Designing a nanobody against an ArsR-type helix-turn-helix protein

The target is an HTH ArsR-type domain-containing protein from Alphaproteobacteria, and the sequence here may be just one domain of it.

Target sequence: MALADPQGAAALGARAEQVAAVLTELSNPRRLMILCLLAEGERSVGALQDALGLGQSALSQHLARLRSAGMVATRRDGTSVHYRIADPETAKVMMALHDVFCGPESAA

The site takes in the helix end and loop from Leu38 to Glu42, the strand and loop from Arg84 to Asp87, and a helical stretch from Pro88 to Glu105. The binder is a 124-residue nanobody with three binding loops, CDR1 to CDR3.

Starting design: QVQLVESGGGLVQAGGSLKVSCAASGRAFRSYSMAWFRQAPGKEREFVSGINRDGTTYYADSVKGRFTISRDNTKNTVSLQMDSLKPEDTAVYYCAARLNADYYIDEPEFYLYWGQGTQVTVSS

The two are predicted to dock like this:
Amino acid sequence: MALADPQGAAALGARAEQVAAVLTELSNPRRLMILCLLAEGERSVGALQDALGLGQSALSQHLARLRSAGMVATRRDGTSVHYRIADPETAKVMMALHDVFCGPESAA
Amino acid sequence: QVQLVESGGGLVQAGGSLKVSCAASGRAFRSYSMAWFRQAPGKEREFVSGINRDGTTYYADSVKGRFTISRDNTKNTVSLQMDSLKPEDTAVYYCAARLNADYYIDEPEFYLYWGQGTQVTVSS
Repeated sequence: MALADPQGAAALGARAEQVAAVLTELSNPRRLMILCLLAEGERSVGALQDALGLGQSALSQHLARLRSAGMVATRRDGTSVHYRIADPETAKVMMALHDVFCGPESAA
Repeated sequence: QVQLVESGGGLVQAGGSLKVSCAASGRAFRSYSMAWFRQAPGKEREFVSGINRDGTTYYADSVKGRFTISRDNTKNTVSLQMDSLKPEDTAVYYCAARLNADYYIDEPEFYLYWGQGTQVTVSS
């Protein structure tokens, strides 16, 4: 640990700011639900709307934030746009959260 | 917490066959995409084969037609049957698990859980 070292403290501070920014996106219930759905696989915008009961404008704003943060990416399939988790750290966080909160039970 | 334990590695002559297996603990096995990666001395870890939740399989070009991945959701196991082995297949083989997906399956950074590896050595 190099916290007493000015370079080490600065590096830890920058990393903490990155993590905080990611957590800010994850703290919103609707964005968390979007990521939970994408953790089950790639989804079209229409499928996300249907699953979440969100209007197009509200969903678009949430997706834009996730896209701008690098957490999701798009793929075009004709006129349809599909979203997927693109960031490795986001994928691992969602897997861990899924195991704790949303993990499937084999006995179900 | 998922634990992955590989078995079945060993020494085999070129042209031979070997089966490696991966036992997974934990409740969510059937929700995962599973993969085998390998790492030879002095090289970066590379994707070998993957299998997603619905049974769709993926293979690196170097192993297509020779290796077969399978999963058994009842036993929580993933297996890799390796036929027509070559000295170039010599490596430590690692089992890994990630969120189910049909994209970026060959990217090791997307895999959260990893086994300790099993050594496969192919002699000429």

Numbering runs sequentially along each chain and follows no antibody scheme. All structures and binding effects here are computed, and only experiments could confirm them. Each trial changes the binder and is compared with the best design so far.

Trial 1. Problem: Could you say whether R53N/Y104E is favourable for binding? Solution: It is predicted to be neutral. In CDR2, Arg53 forms a salt bridge and a backbone hydrogen bond with the target's Glu40, whereas Asn53 finds no steady partner. In CDR3, Tyr104 rests on the target's Ala86, while Glu104 pairs with its Arg84. One charge pair replaces another, and the starting design stays.

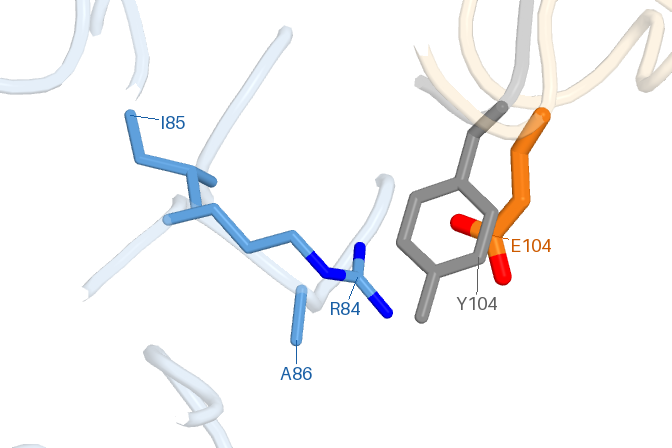
Y104E beside the target's Arg84, Ile85 and Ala86, with the old side chain gray, the new one orange and target residues blue. Only one of the repeated predictions is pictured each time, with dashes for its possible hydrogen bonds; the description keeps to bonds found in a majority of the models.

Trial 2. Problem: Is the F110W variant a stronger binder or a weaker one? Solution: A stronger one, by prediction. Phe110 in CDR3 lies against the target's Ala86, Asp87, Pro88 and Ala91, and Trp110 meets the same residues. The contacts alone do not explain the gain, though the larger ring may cover this patch more fully. F110W is carried forward.

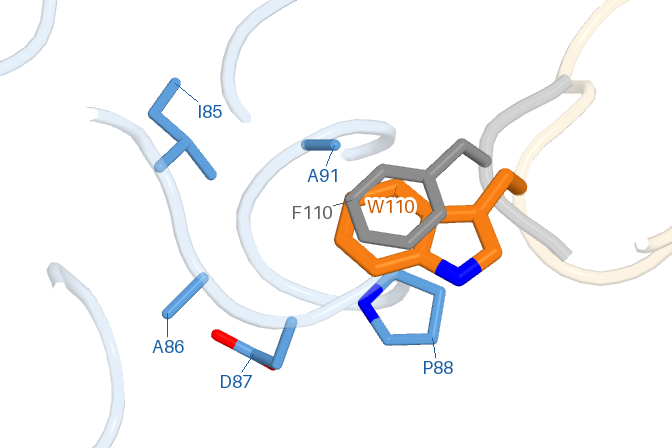
F110W with the target's Ile85 to Pro88 and Ala91.

Trial 3. Problem: Does Y103A weaken binding? Solution: Yes, predicted binding is weaker. Tyr103 in CDR3 leans on the target's Arg84 and hydrogen-bonds to the backbone of its Ile85. Alanine has neither the ring nor the hydroxyl for these jobs, and the variant cannot be placed reliably on the target. Tyr103 stays.

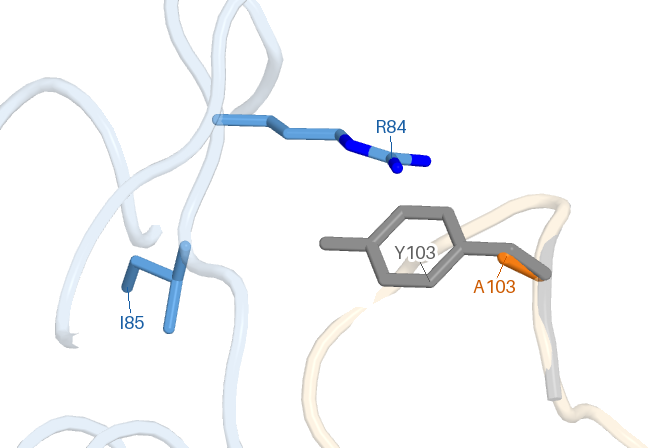
Y103A with the target's Arg84 and Ile85.

Trial 4. Problem: Would Y103S make the binder better? Solution: Probably not; it looks worse in the prediction. Ser103 only grazes the target's Arg84, and the hydrogen bond to Ile85 is gone. Serine has a hydroxyl, but it seems too short to put it where tyrosine does. The change is dropped.

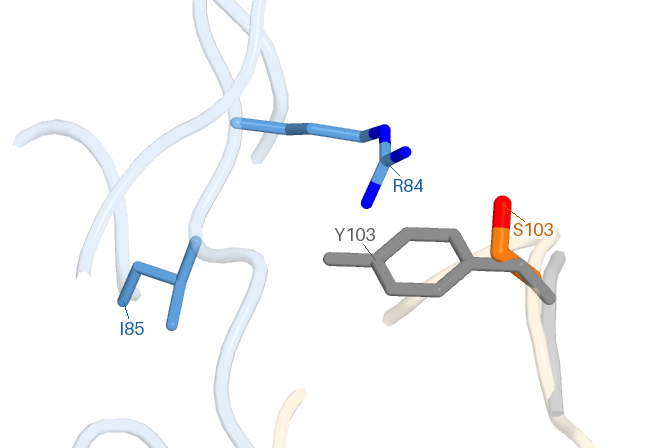
Y103S with the target's Arg84 and Ile85.

Trial 5. Problem: Would ordering Y103D/W110L give me a better binder? Solution: No, expect a far worse one. The pair removes both the binder's ring against the target's Arg84 and its ring over Ala86 to Ala91. No dependable pose emerges, so the new contacts are unknown and the loss cannot be divided between the changes. Neither is kept.

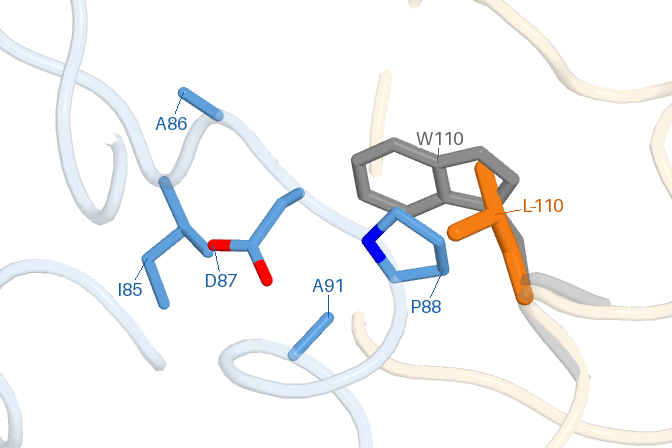
W110L, laid onto the earlier design's pose, with the target's Ile85 to Pro88 and Ala91.

Trial 6. Problem: Judge the E109A variant: does binding drop? Solution: No, it is predicted to hold steady. Glu109 in CDR3 touches the target's Pro88 and uses its own backbone to hydrogen-bond with Lys92. Ala109 does both as well, which suggests that the acidic group contributes little. With nothing gained, Glu109 remains.

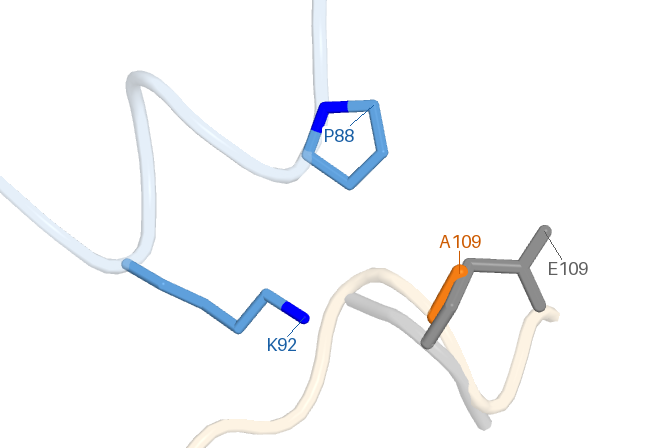
E109A with the target's Pro88 and Lys92.

Trial 7. Problem: Is L99T/Y103D a favourable change? Solution: It is computed to be neither favourable nor harmful. In CDR3, Thr99 keeps the contacts of Leu99 with the target's Ala39, Ala91 and Met95. Asp103 trades the tyrosine's packing and hydrogen bond for a salt bridge with the target's Arg84, which may supply something alanine and serine cannot. Elsewhere, the binder's Arg27 pairs with Glu105 and its Asn100 forms a backbone hydrogen bond with Ala39, but its Arg53 comes close to the target's like-charged Arg43. These effects may cancel, and the pair is not adopted.

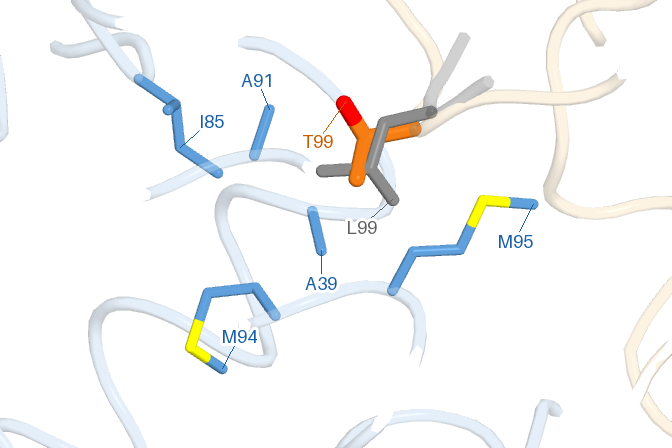
L99T with the target's Ala39, Ile85, Ala91, Met94 and Met95.

Trial 8. Problem: Which better describes A97K/L99R, a stronger binder or a weaker one? Solution: A much weaker one, as modelled. Ala97, at the base of CDR3, only brushes the target's Met95, while Leu99 sits among Ala39, Ala91 and Met95. The variant has no trustworthy pose. Long, positively charged side chains plausibly suit this nonpolar patch poorly, though either change could be responsible. Both are discarded.

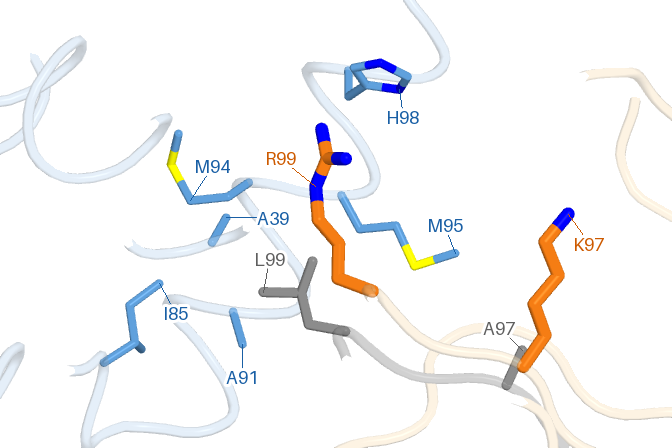
L99R and A97K with the target's Ala39, Ala91, Met94, Met95 and His98.

Trial 9. Problem: Does E109R/W110R make this a weaker binder? Solution: Yes, it is expected to be weaker. Glu109 and Trp110 normally cover the area around the target's Pro88, and with arginines there the binding position is uncertain. Since alanine is tolerated at 109, losing the tryptophan is a likely cause, although extra positive charge near the target's Lys92 could also hurt. The pair is set aside.

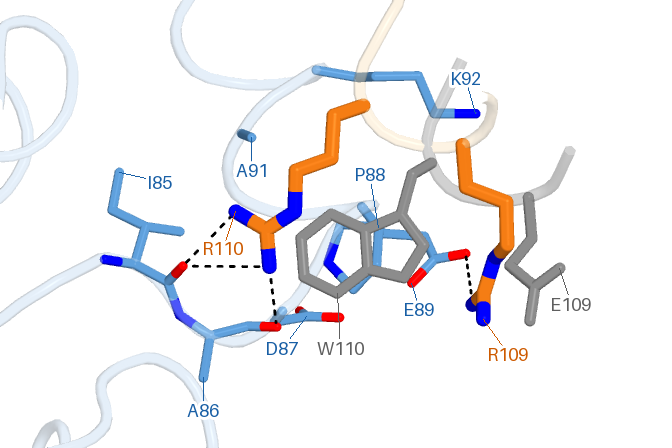
W110R and E109R with the target's Ile85 to Glu89, Ala91 and Lys92.

Trial 10. Problem: Would R53N alone make the binder better? Solution: Probably not; predicted binding looks unchanged. In the best design so far, Arg53 hydrogen-bonds to the backbone of the target's Glu40, and Asn53 makes no lasting contact. That bond appears dispensable, perhaps because water can readily replace it. Arg53 stays for now.

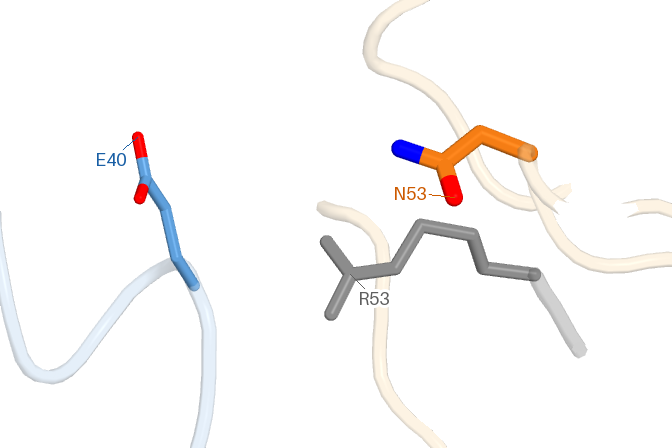
R53N with the target's Glu40.

Trial 11. Problem: Would ordering R98F give me a better binder than I have now? Solution: No, the prediction is for a worse one. Arg98 in CDR3 scarcely reaches the target's Met95, yet the Phe98 variant has no reliable placement. So marginal a contact does not explain the loss; a rigid ring may disturb the loop's shape. The change is not kept.

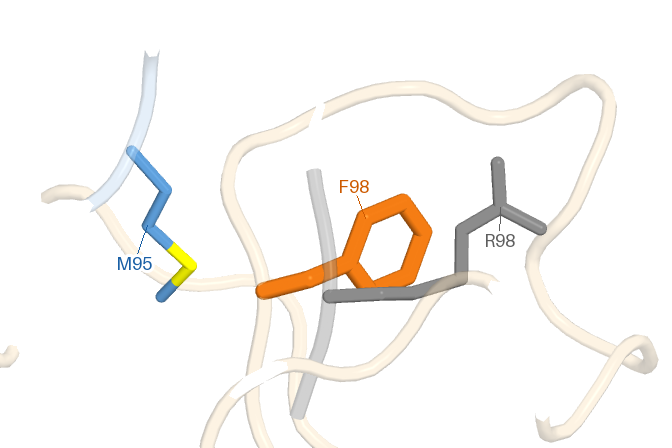
R98F with the target's Met95.

Trial 12. Problem: Judge R27H/R98T/Y113R: does binding drop? Solution: Yes, computed binding drops. Before the changes, Arg27 in CDR1 rests on the target's Pro104, Arg98 skims Met95, and Tyr113 in CDR3 lies on Met95 while hydrogen-bonding to Asp99. Afterwards no pose is convincing. The tyrosine has the most evident contacts to lose, but this trial cannot single it out. None of the changes is retained.

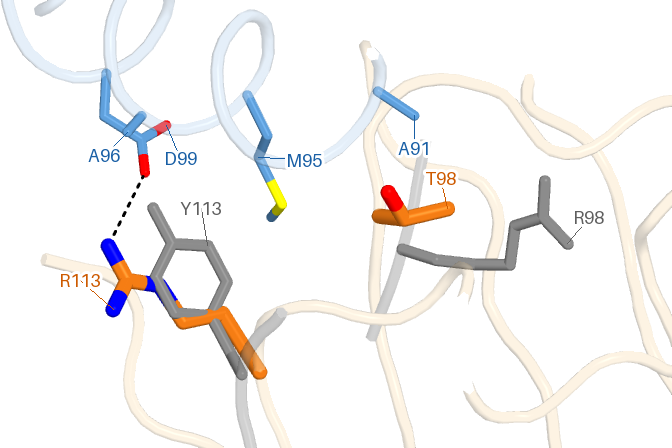
Y113R and R98T with the target's Ala91, Met95, Ala96 and Asp99.

Trial 13. Problem: Could you say whether R53K/N100L is favourable? Solution: Yes, it is predicted to be favourable. Lys53 forms a salt bridge with the target's Glu40 in place of the arginine's backbone hydrogen bond. In CDR3, Asn100 has no steady partner, whereas Leu100 settles against the target's Ala39 and Ala91. The binder's Leu99 shifts off Ala91 and onto Met94 and His98, its Ala101 gains a backbone hydrogen bond with Ala39, and its Leu112 leaves Ala96. Added nonpolar packing and the charge pair may both help, and the changes go forward together.

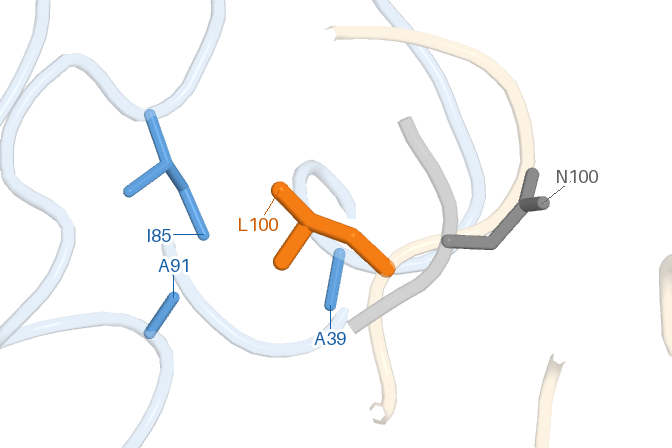
N100L with the target's Ala39, Ile85 and Ala91.

Trial 14. Problem: Is S31T/R98M a stronger binder or a weaker one? Solution: A stronger one, in the model. Ser31 in CDR1 hardly meets the target's His98, while Thr31, with its extra methyl group, both presses against it and hydrogen-bonds to it. Met98, like the arginine, only grazes the target's Met95, and the binder's Tyr103 loses some packing against Ile85. Thr31 makes the visible gain, but a flexible, uncharged Met98 could also help the loop. Both are kept.

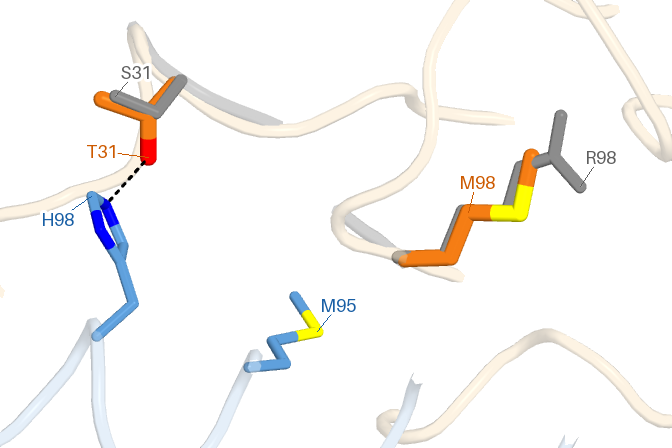
S31T and R98M with the target's Met95 and His98.

Trial 15. Problem: Does R27G/D54G/L99M weaken binding? Solution: No, predicted binding is stronger. Arg27 lies against the target's Pro104 and Glu105, whereas Gly27 only skims Asp99 and Pro104. Position 54 in CDR2 has no steady contact before or after. Met99 keeps the leucine's contacts with the target's Ala39, Met94 and Met95, but not His98. The binder's Leu112 regains Ala96, while Thr31 loses its hydrogen bond and Leu100 leaves Ala91. These contacts do not explain the improvement; the glycines may let the loops settle more easily. All three changes are carried forward.

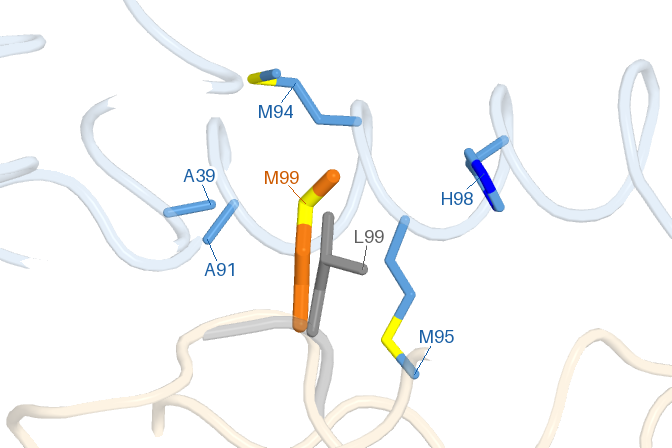
L99M with the target's Ala39, Ala91, Met94, Met95 and His98.

Trial 16. Problem: Would W110F make the binder better? Solution: Probably not; it is modelled as worse. Trp110 now spans the target's Ile85 to Pro88 and Ala91. Phe110 no longer reaches Ile85 or Ala91, although the binder's Leu100 picks up the latter. Together with trial 2, this suggests that the patch favours the larger ring. Trp110 stays.

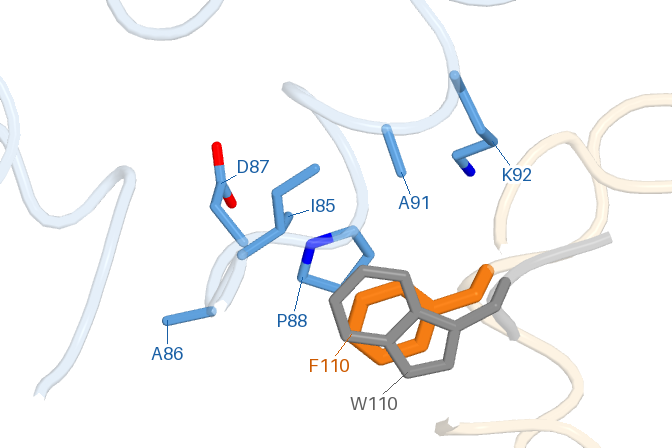
W110F with the target's Ile85 to Pro88, Ala91 and Lys92.

Trial 17. Problem: Would ordering Y113F give me a better binder? Solution: No, a worse one is expected. Tyr113 lies against the target's Met95 and Asp99 and hydrogen-bonds to the aspartate. Phe113 keeps only Met95, and the binder's Tyr32 also loses its packing against Asp99. The change removes just a hydroxyl, so that group and its bond probably matter. The tyrosine remains.

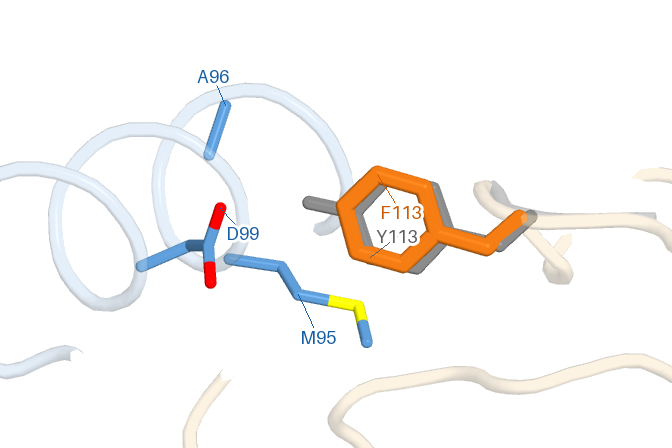
Y113F with the target's Met95, Ala96 and Asp99.

Trial 18. Problem: Judge D102T/Y113F: does binding drop? Solution: Yes, it is predicted to drop. Asp102 in CDR3 is only just in touch with the target's Glu40 and Gly41, while Thr102 hydrogen-bonds to the Glu40 backbone. Phe113 again holds Met95 but gives up Asp99. The new bond apparently does not make up for the lost one, and neither change is adopted.

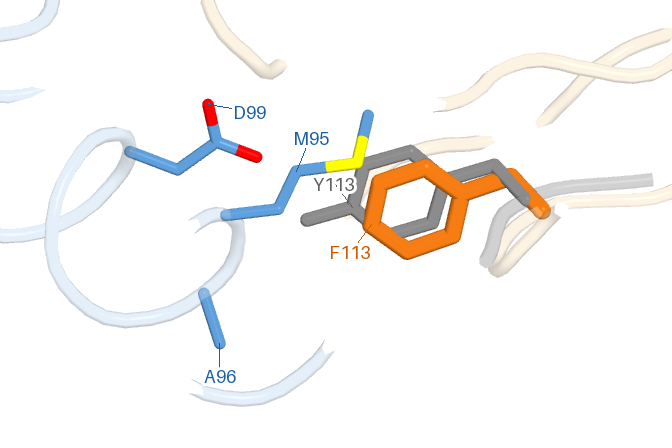
Y113F with the target's Met95, Ala96 and Asp99.

Trial 19. Problem: Is Y104Q/Y113K a favourable change? Solution: No, it is computed to be very unfavourable. Tyr104 now rests on the target's Arg84 and hydrogen-bonds to the Ile85 backbone, whereas Gln104 only brushes Arg84. Lys113 barely reaches the target's Met95 and, despite its charge, does not pair with Asp99. The binder's Met99 gains contact with His98 and its Leu100 with Ala91, seemingly small compensation for losing both tyrosines. The pair is dropped.

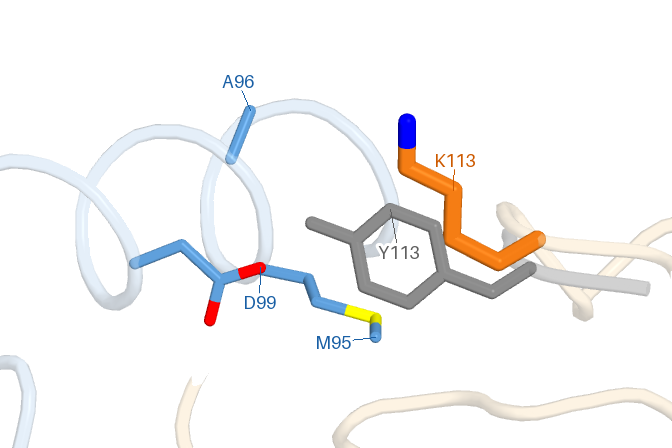
Y113K with the target's Met95, Ala96 and Asp99.

The best design overall is the one from trial 15, carrying R27G/S31T/R53K/D54G/R98M/L99M/N100L/F110W. It is predicted to bind far better than the starting design, and its interface is modelled with confidence.

Final design: QVQLVESGGGLVQAGGSLKVSCAASGGAFRTYSMAWFRQAPGKEREFVSGINKGGTTYYADSVKGRFTISRDNTKNTVSLQMDSLKPEDTAVYYCAAMMLADYYIDEPEWYLYWGQGTQVTVSS

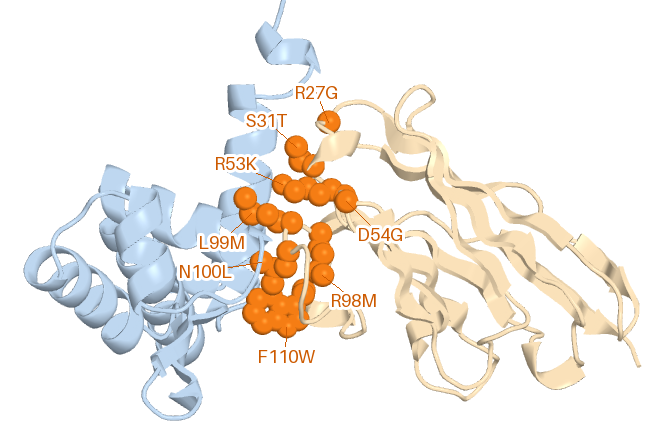
The whole final complex, with the target pale blue, the binder pale orange and side chains that differ from the start as orange spheres.

What does this target want from a binder? The predictions favour an interface carried mainly by CDR3, with the clearest evidence for three aromatic side chains. Binder position 110 does best with tryptophan, spread over the target's Ile85 to Pro88 and Ala91. Position 113 favours tyrosine, with its ring on Met95 and its hydroxyl bonded to Asp99, a target residue that the binder's Tyr32 also engages. Position 103 favours tyrosine against Arg84 and the nearby backbone. Tyr104 works beside it, and an acid able to pair with Arg84 is tolerated at either position in certain combinations, without a predicted gain.

Around these, the predictions favour uncharged, largely nonpolar side chains: the binder's Met99 and Leu100 near the target's Ala39, and its Leu112 along Lys92, Met95 and Ala96. Thr31 against His98 and Lys53 opposite Glu40 fit well, though they, like Met98, Met99, Leu100 and the new glycines, improve the design only in combinations. Positions 53 and 109 appear forgiving, accepting asparagine and alanine respectively.

The predictions argue against alanine or serine at binder position 103, against phenylalanine at 98 or 113, and against shrinking the ring at 110. They also discourage placing arginine or lysine where CDR3 meets the target's nonpolar surface, since every variant that does so at 97, 99, 109, 110 or 113, always alongside other changes, is predicted to bind more weakly.